Student: The target is a C_GCAxxG_C_C family protein from Paludibacteraceae, possibly a single domain of it. The site is a mostly helical surface toward its C-terminal end, and the binder is a nanobody.

Target sequence: MSRKKSEEYFHVLPENLNCAQALLKGFQKEFTISDAEIEEFRAWGGGRAEGGICGALFAAERLLRQAGKPSIESEFIAATGHRNCPDIKESAFPCPHCVRIADELVEKKL

Starting nanobody: QVQLQESGGGLVQPGGSLRLSCAASGSTSGIFLMGWYRQAPGKQREQVATIFSDGVAFYADSVKGRFTISRDNAKNTVYLQMNSLKPEDTAVYYCNAVQYLGKDGVSRSWGQGTQVTVSS

This is the structural model for those sequences.
């Protein structure tokens, strides 16, 4: 049975979730994530988390740590070219691609 | 490893068209994203267009409406149709492929590049 993927929640009205929230939302059932936790992650989109990290990557790493699974940071950088939101945006790599790639990488680790 | 071979570059007048091709060969299992980047002298390499294996495509703003990316999954080939070419499109165009390596790892591969020159 297929779950609705994180990129399908990204900037979709009425919730208008950012990349970090969308990543959590795509795994909400699998990780038993509350709506309150998803709302808290509004703060960490747009490169506002540690060192400017991509919000989708930030959320993905948090889920993987919770699950006891290895980091996807190296794979994410290989796929998108960068770790940080400003660098990704400067390279014109699309944010929806980052969300999709982070989702796919988390799924592969589970 | 994946080998990428570009073709279709050349010299063309402003307003003209070119079609680039990039064929992937070797260990192509797991390729999920292919695309075209370009680099003009003295500039950083920039994304032009990318396409996922399911056909979802994205374009740089500077080429929207003029360039079209497509792929033939049976041939492991991606194409870039470039219409209404401008002098600022002059660059070396690089094919790129991104590949899942089983459960762990991602590999990004580049072609050798093909020159596109738009000049009157």

Numbering runs sequentially along each chain, with no antibody scheme. How do the two meet?

Tutor: The structures and binding outcomes here are all computed predictions, not measurements. The binder's CDR2 loop lies against target P94, P96, H97 and R100, while CDR1 meets target F93 and I101. CDR3 reaches two helical stretches of the target, around A79 and L105. Each round is compared with the baseline, the best design so far.

Student: With F52D, is the binder predicted to become less sticky toward the target?

Tutor: Yes, far less sticky. In CDR2, F52 rests against target H97 and R100, but with aspartate the binder has no reliable placement. An acid could in principle pair with that arginine, yet it apparently cannot make up for losing the ring.

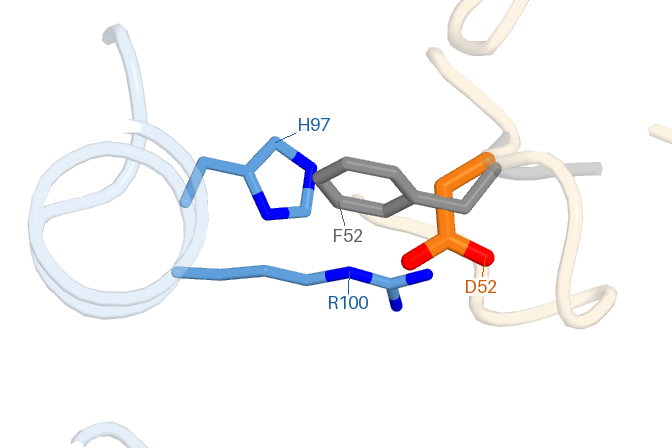
F52D laid onto the earlier design's pose, with the old side chain gray, the new one orange, and target H97 and R100 blue. Each close-up shows one of several predicted models, with close polar atoms joined by dashes; the text counts only contacts that most of the models share.

Student: I need a binder at least as good as the baseline. Does L33Y clear that bar?

Tutor: Yes, it is predicted to surpass it, and it becomes the baseline. In CDR1, L33 touches target F93. The tyrosine instead lies against target H97 and I101 and hydrogen-bonds to the backbone of target A79, so its reach and hydroxyl plausibly help it bridge the site. Elsewhere, binder F32 gains target E104, L105 and K108, while binder F58 loses target P94 and binder Y100 loses target E104.

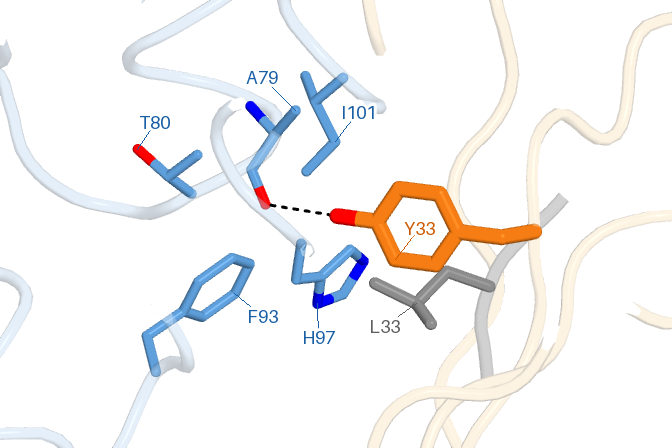
L33Y with target A79, T80, F93, H97 and I101.

Student: Does R108F strengthen binding to the target?

Tutor: No, predicted binding gets much weaker. In the baseline, R108 of CDR3 lies against target A78 and A79, and with phenylalanine no dependable complex emerges. Those alanines sit near a helix end, where exposed backbone carbonyls may favor a positive hydrogen-bond donor.

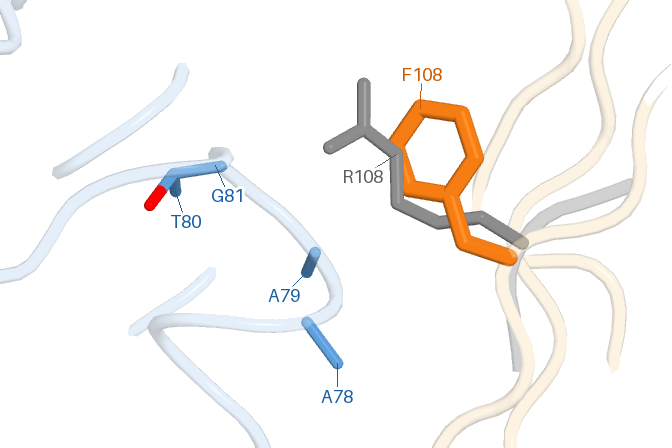
R108F with target A78, A79, T80 and G81.

Student: Does F58Q make the binder less sticky?

Tutor: Yes, far less in the prediction. F58 in CDR2 spreads across target E7, P96, H97 and R100, whereas the glutamine variant cannot be placed with confidence. A flexible amide is probably a poor substitute for a flat ring against proline and histidine.

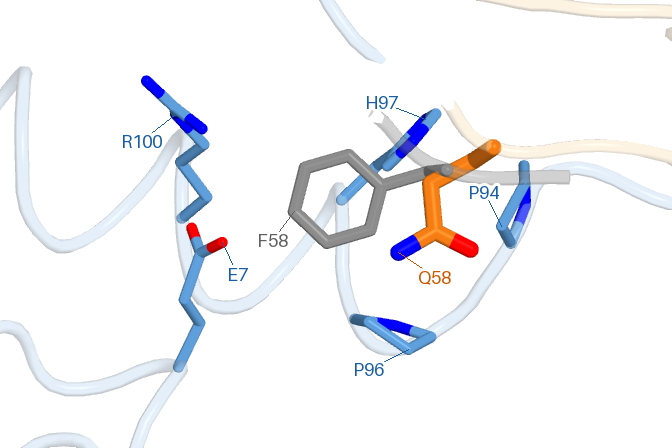
F58Q with target E7, P94, P96, H97 and R100.

Student: Is F58L at least as good as the baseline?

Tutor: No, it is predicted to fall far short. Leucine meets target P94 in place of the ring's partners, and the binder shifts. Binder Y33 and F52 pick up target F93, but Y33 loses target H97 and I101, and binder F32 trades target K108 for A79. Hydrophobicity alone seems insufficient here.

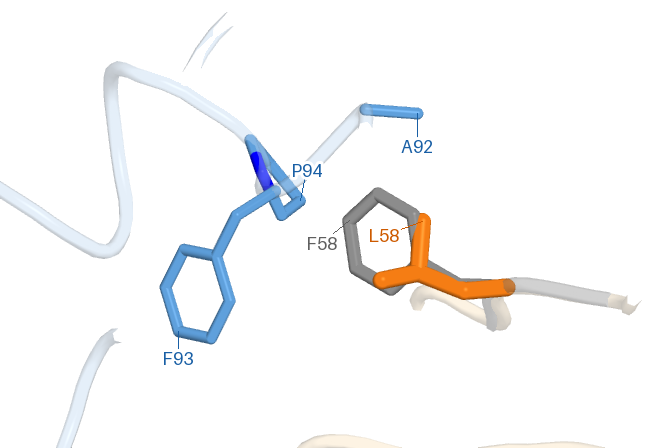
F58L with target A92, F93 and P94, the old binder laid onto the new pose.

Student: Does V106R strengthen binding?

Tutor: No, modelled binding is much weaker. V106 in CDR3 sits against target E75, A78 and A79, and arginine leaves the binder's position unresolved. Despite the nearby acid, a long charged chain may fit poorly against the alanines.

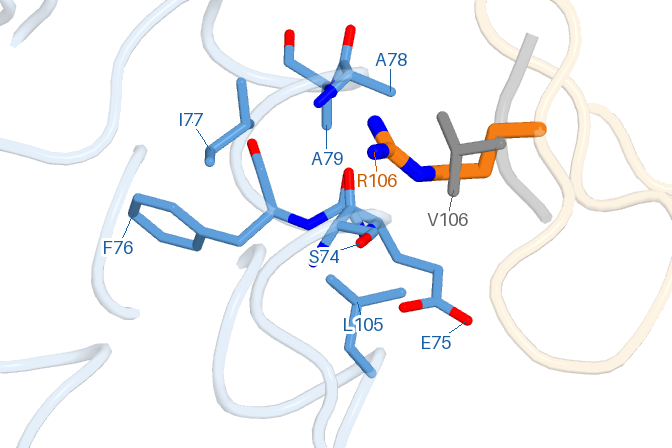
V106R laid onto the earlier design's pose, with target S74, E75, F76, I77, A78, A79 and L105.

Student: With Y33E, does the binder lose stickiness?

Tutor: Yes, it is predicted to lose a great deal. Binder Y33 bonds to the backbone of target A79 and touches target H97 and I101, while glutamate yields no trustworthy arrangement. A carboxylate offers neither a ring nor a hydrogen-bond donor, which may explain the loss.

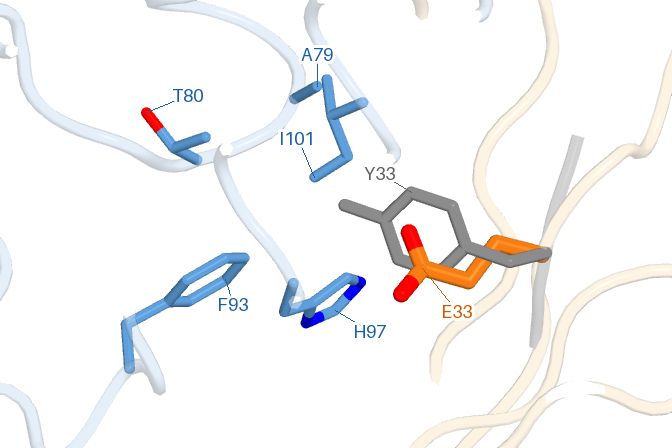
Y33E laid onto the earlier design's pose, with target A79, T80, F93, H97 and I101.

Student: Does V56I clear the bar set by the baseline?

Tutor: No, it falls short in the prediction. V56 in CDR2 only grazes target E7 and R100. Isoleucine grazes just R100, and binder Y37 gains contact with target F93. These small changes do not explain the decline.

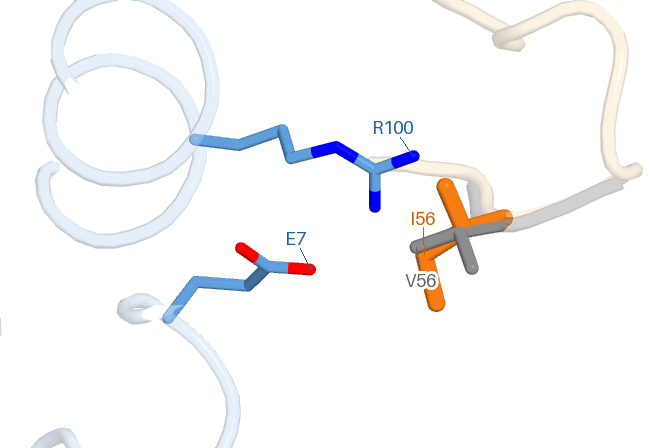
V56I with target E7 and R100.

Student: Does the replacement R108Y make binding stronger?

Tutor: No, computed binding gets far weaker. The binder's arginine rests on target A78 and A79, but tyrosine gives no convincing complex. Even with a hydroxyl, a ring apparently cannot stand in for the flexible, positive side chain.

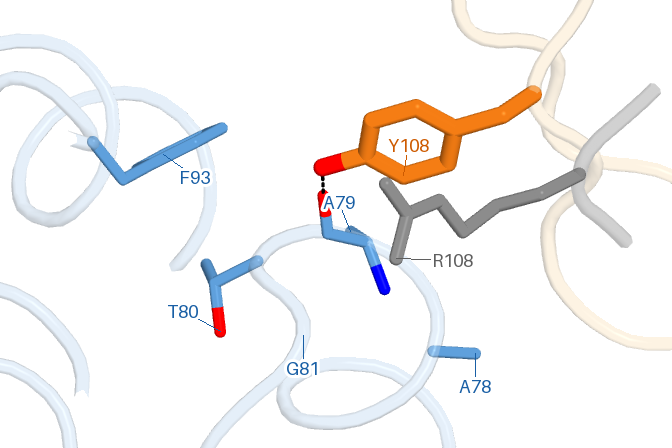
R108Y with target A78, A79, T80, G81 and F93.

Student: Is the V56Y variant less sticky?

Tutor: Yes, it is expected to be much less sticky. Binder V56 merely brushes target E7 and R100, yet with tyrosine the binder has no settled position. Since isoleucine also does worse, extra bulk may be unwelcome, though such light contacts cannot establish why.

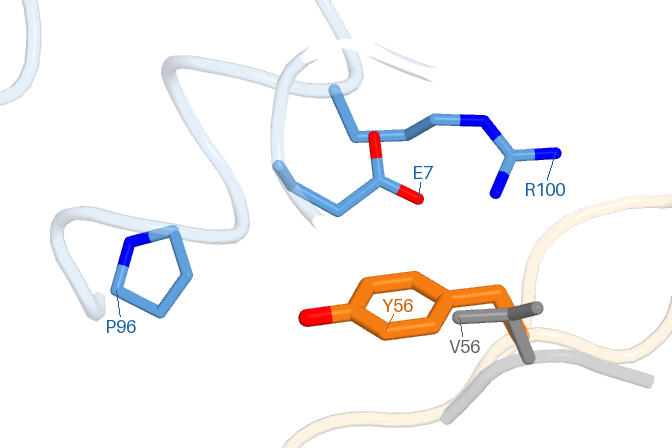
V56Y laid onto the earlier design's pose, with target E7, P96 and R100.

Student: Does F52N at least match the baseline?

Tutor: No, it is predicted to fall well below it. The binder's ring against target H97 and R100 is gone, and the docking becomes uncertain. Neutral asparagine fares as poorly as aspartate, which points to the missing ring more than to charge.

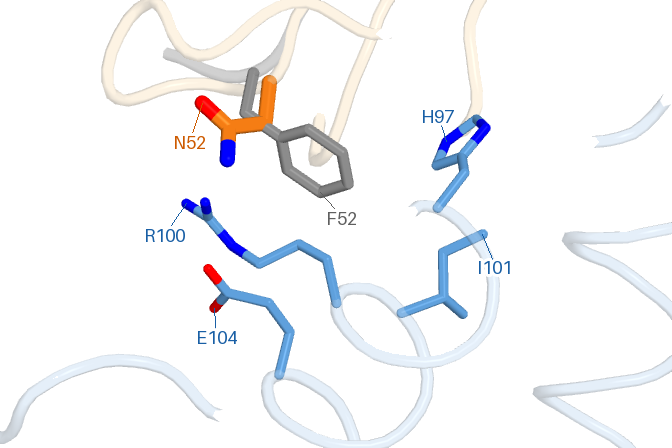
F52N laid onto the earlier design's pose, with target H97, R100, I101 and E104.

Student: Does F52Y strengthen binding?

Tutor: Yes, it strengthens predicted binding, and the baseline now carries L33Y/F52Y. Tyrosine keeps the ring against target H97 and R100 and adds a hydrogen bond to H97, a likely source of the gain. Framework E46 of the binder also meets target S91, while binder F32, Y33 and F58 lose target E104, I101 and E7, respectively.

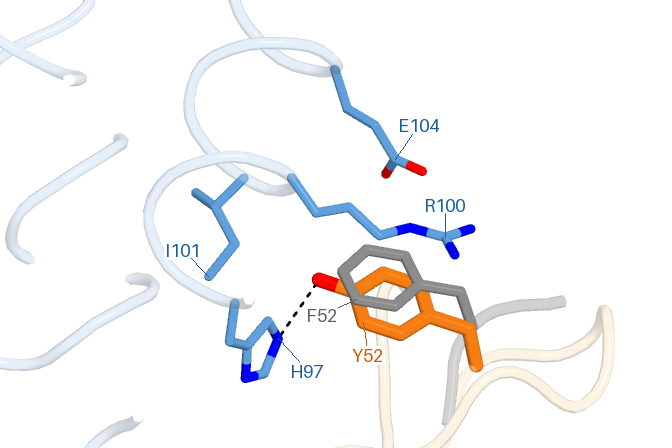
F52Y with target H97, R100, I101 and E104.

Student: With Y52H, does the binder become less sticky?

Tutor: Yes, far less, as modelled. Binder Y52 covers target H97 and R100 and bonds to H97, whereas histidine produces no credible pose. Its smaller, more polar ring probably cannot supply the same surface and reach.

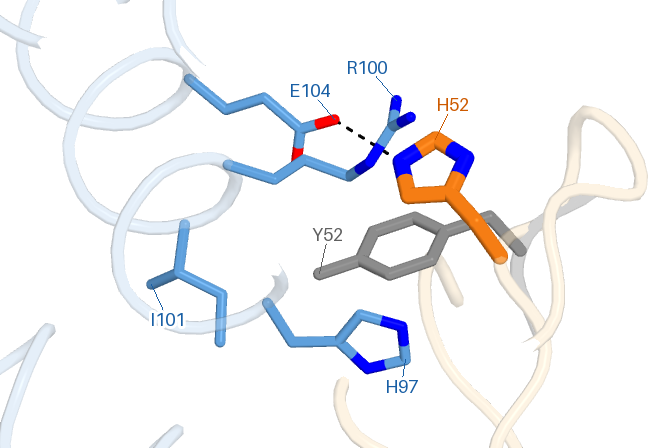
Y52H with target H97, R100, I101 and E104.

Student: I still need something as good as the baseline. Does Y59Q qualify?

Tutor: No, it is predicted to fall short. At this CDR2 position, tyrosine and glutamine both just skim target P94, so the contacts leave the result unexplained.

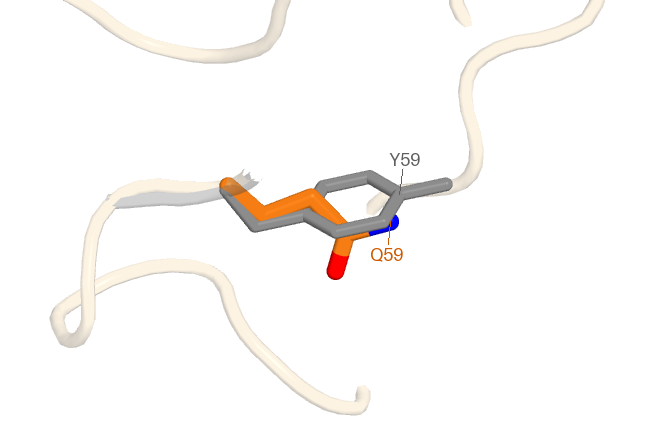
Y59Q, with no target residue close enough to be drawn.

Student: Does R108E tighten binding?

Tutor: No, predicted binding weakens greatly. In this baseline, binder R108 touches target A78 and hydrogen-bonds to its backbone, while the glutamate variant has no reliable fit. Glutamate cannot donate that bond, and the carbonyls at the helix end may repel it.

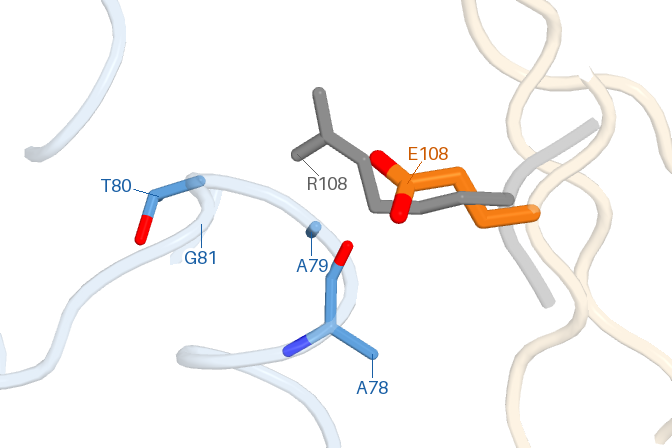
R108E laid onto the earlier design's pose, with target A78, A79, T80 and G81.

Student: Does V106L leave the binder less sticky?

Tutor: No, it is predicted to be about equally sticky, and the baseline keeps valine. Binder V106 touches target E75, A78 and A79, while leucine retains only E75. Binder F32 exchanges target L105 and K108 for A79, I101 and E104, and binder Y100 loses target L105. The gains and losses may roughly cancel.

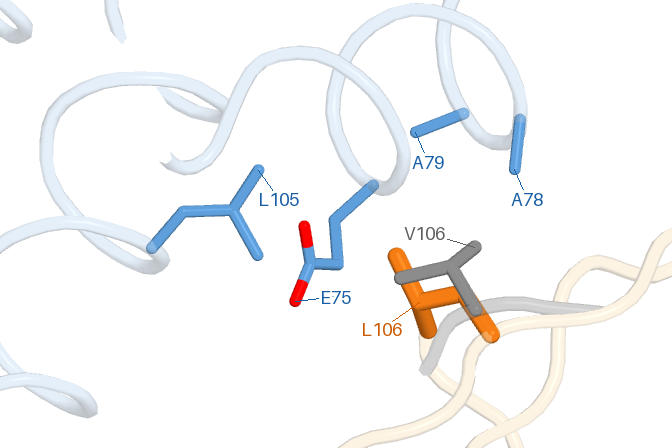
V106L with target E75, A78, A79 and L105.

Student: Which design comes out best overall?

Tutor: L33Y/F52Y, which is predicted to bind far better than the start, with moderate confidence in its modelled interface.

Its sequence: QVQLQESGGGLVQPGGSLRLSCAASGSTSGIFYMGWYRQAPGKQREQVATIYSDGVAFYADSVKGRFTISRDNAKNTVYLQMNSLKPEDTAVYYCNAVQYLGKDGVSRSWGQGTQVTVSS

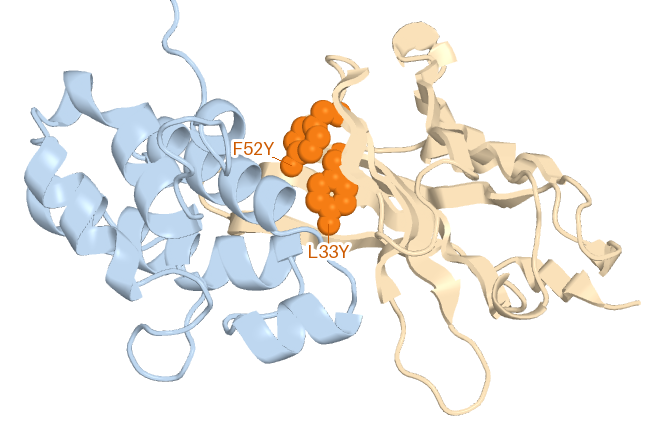
The whole final complex, with the target pale blue, the binder pale orange, and the side chains changed by L33Y/F52Y as orange spheres.

Student: What does this target want from a binder?

Tutor: The predictions favor large aromatic rings around target H97. On the binder, that means tyrosine at 33 to reach the backbone of target A79, tyrosine at 52 to bond to H97, and phenylalanine at 58 across target P96, H97 and R100. Beside target A78, they favor arginine at binder position 108 and a modest aliphatic side chain, valine or leucine, at 106.

Other modelled contacts support this core, though no round tests them. Binder T50 bonds to target H97, binder D54 forms a salt bridge with target R100, binder F32 and Y100 cover target L105 and K108, and the framework meets target E90 through P94.

On the binder, the predictions argue against smaller polar side chains at 52, glutamate at 33, losing the ring at 58, rings or an acid at 108, and arginine at 106. They also favor keeping V56 and Y59, even though both lie at the fringe of the interface.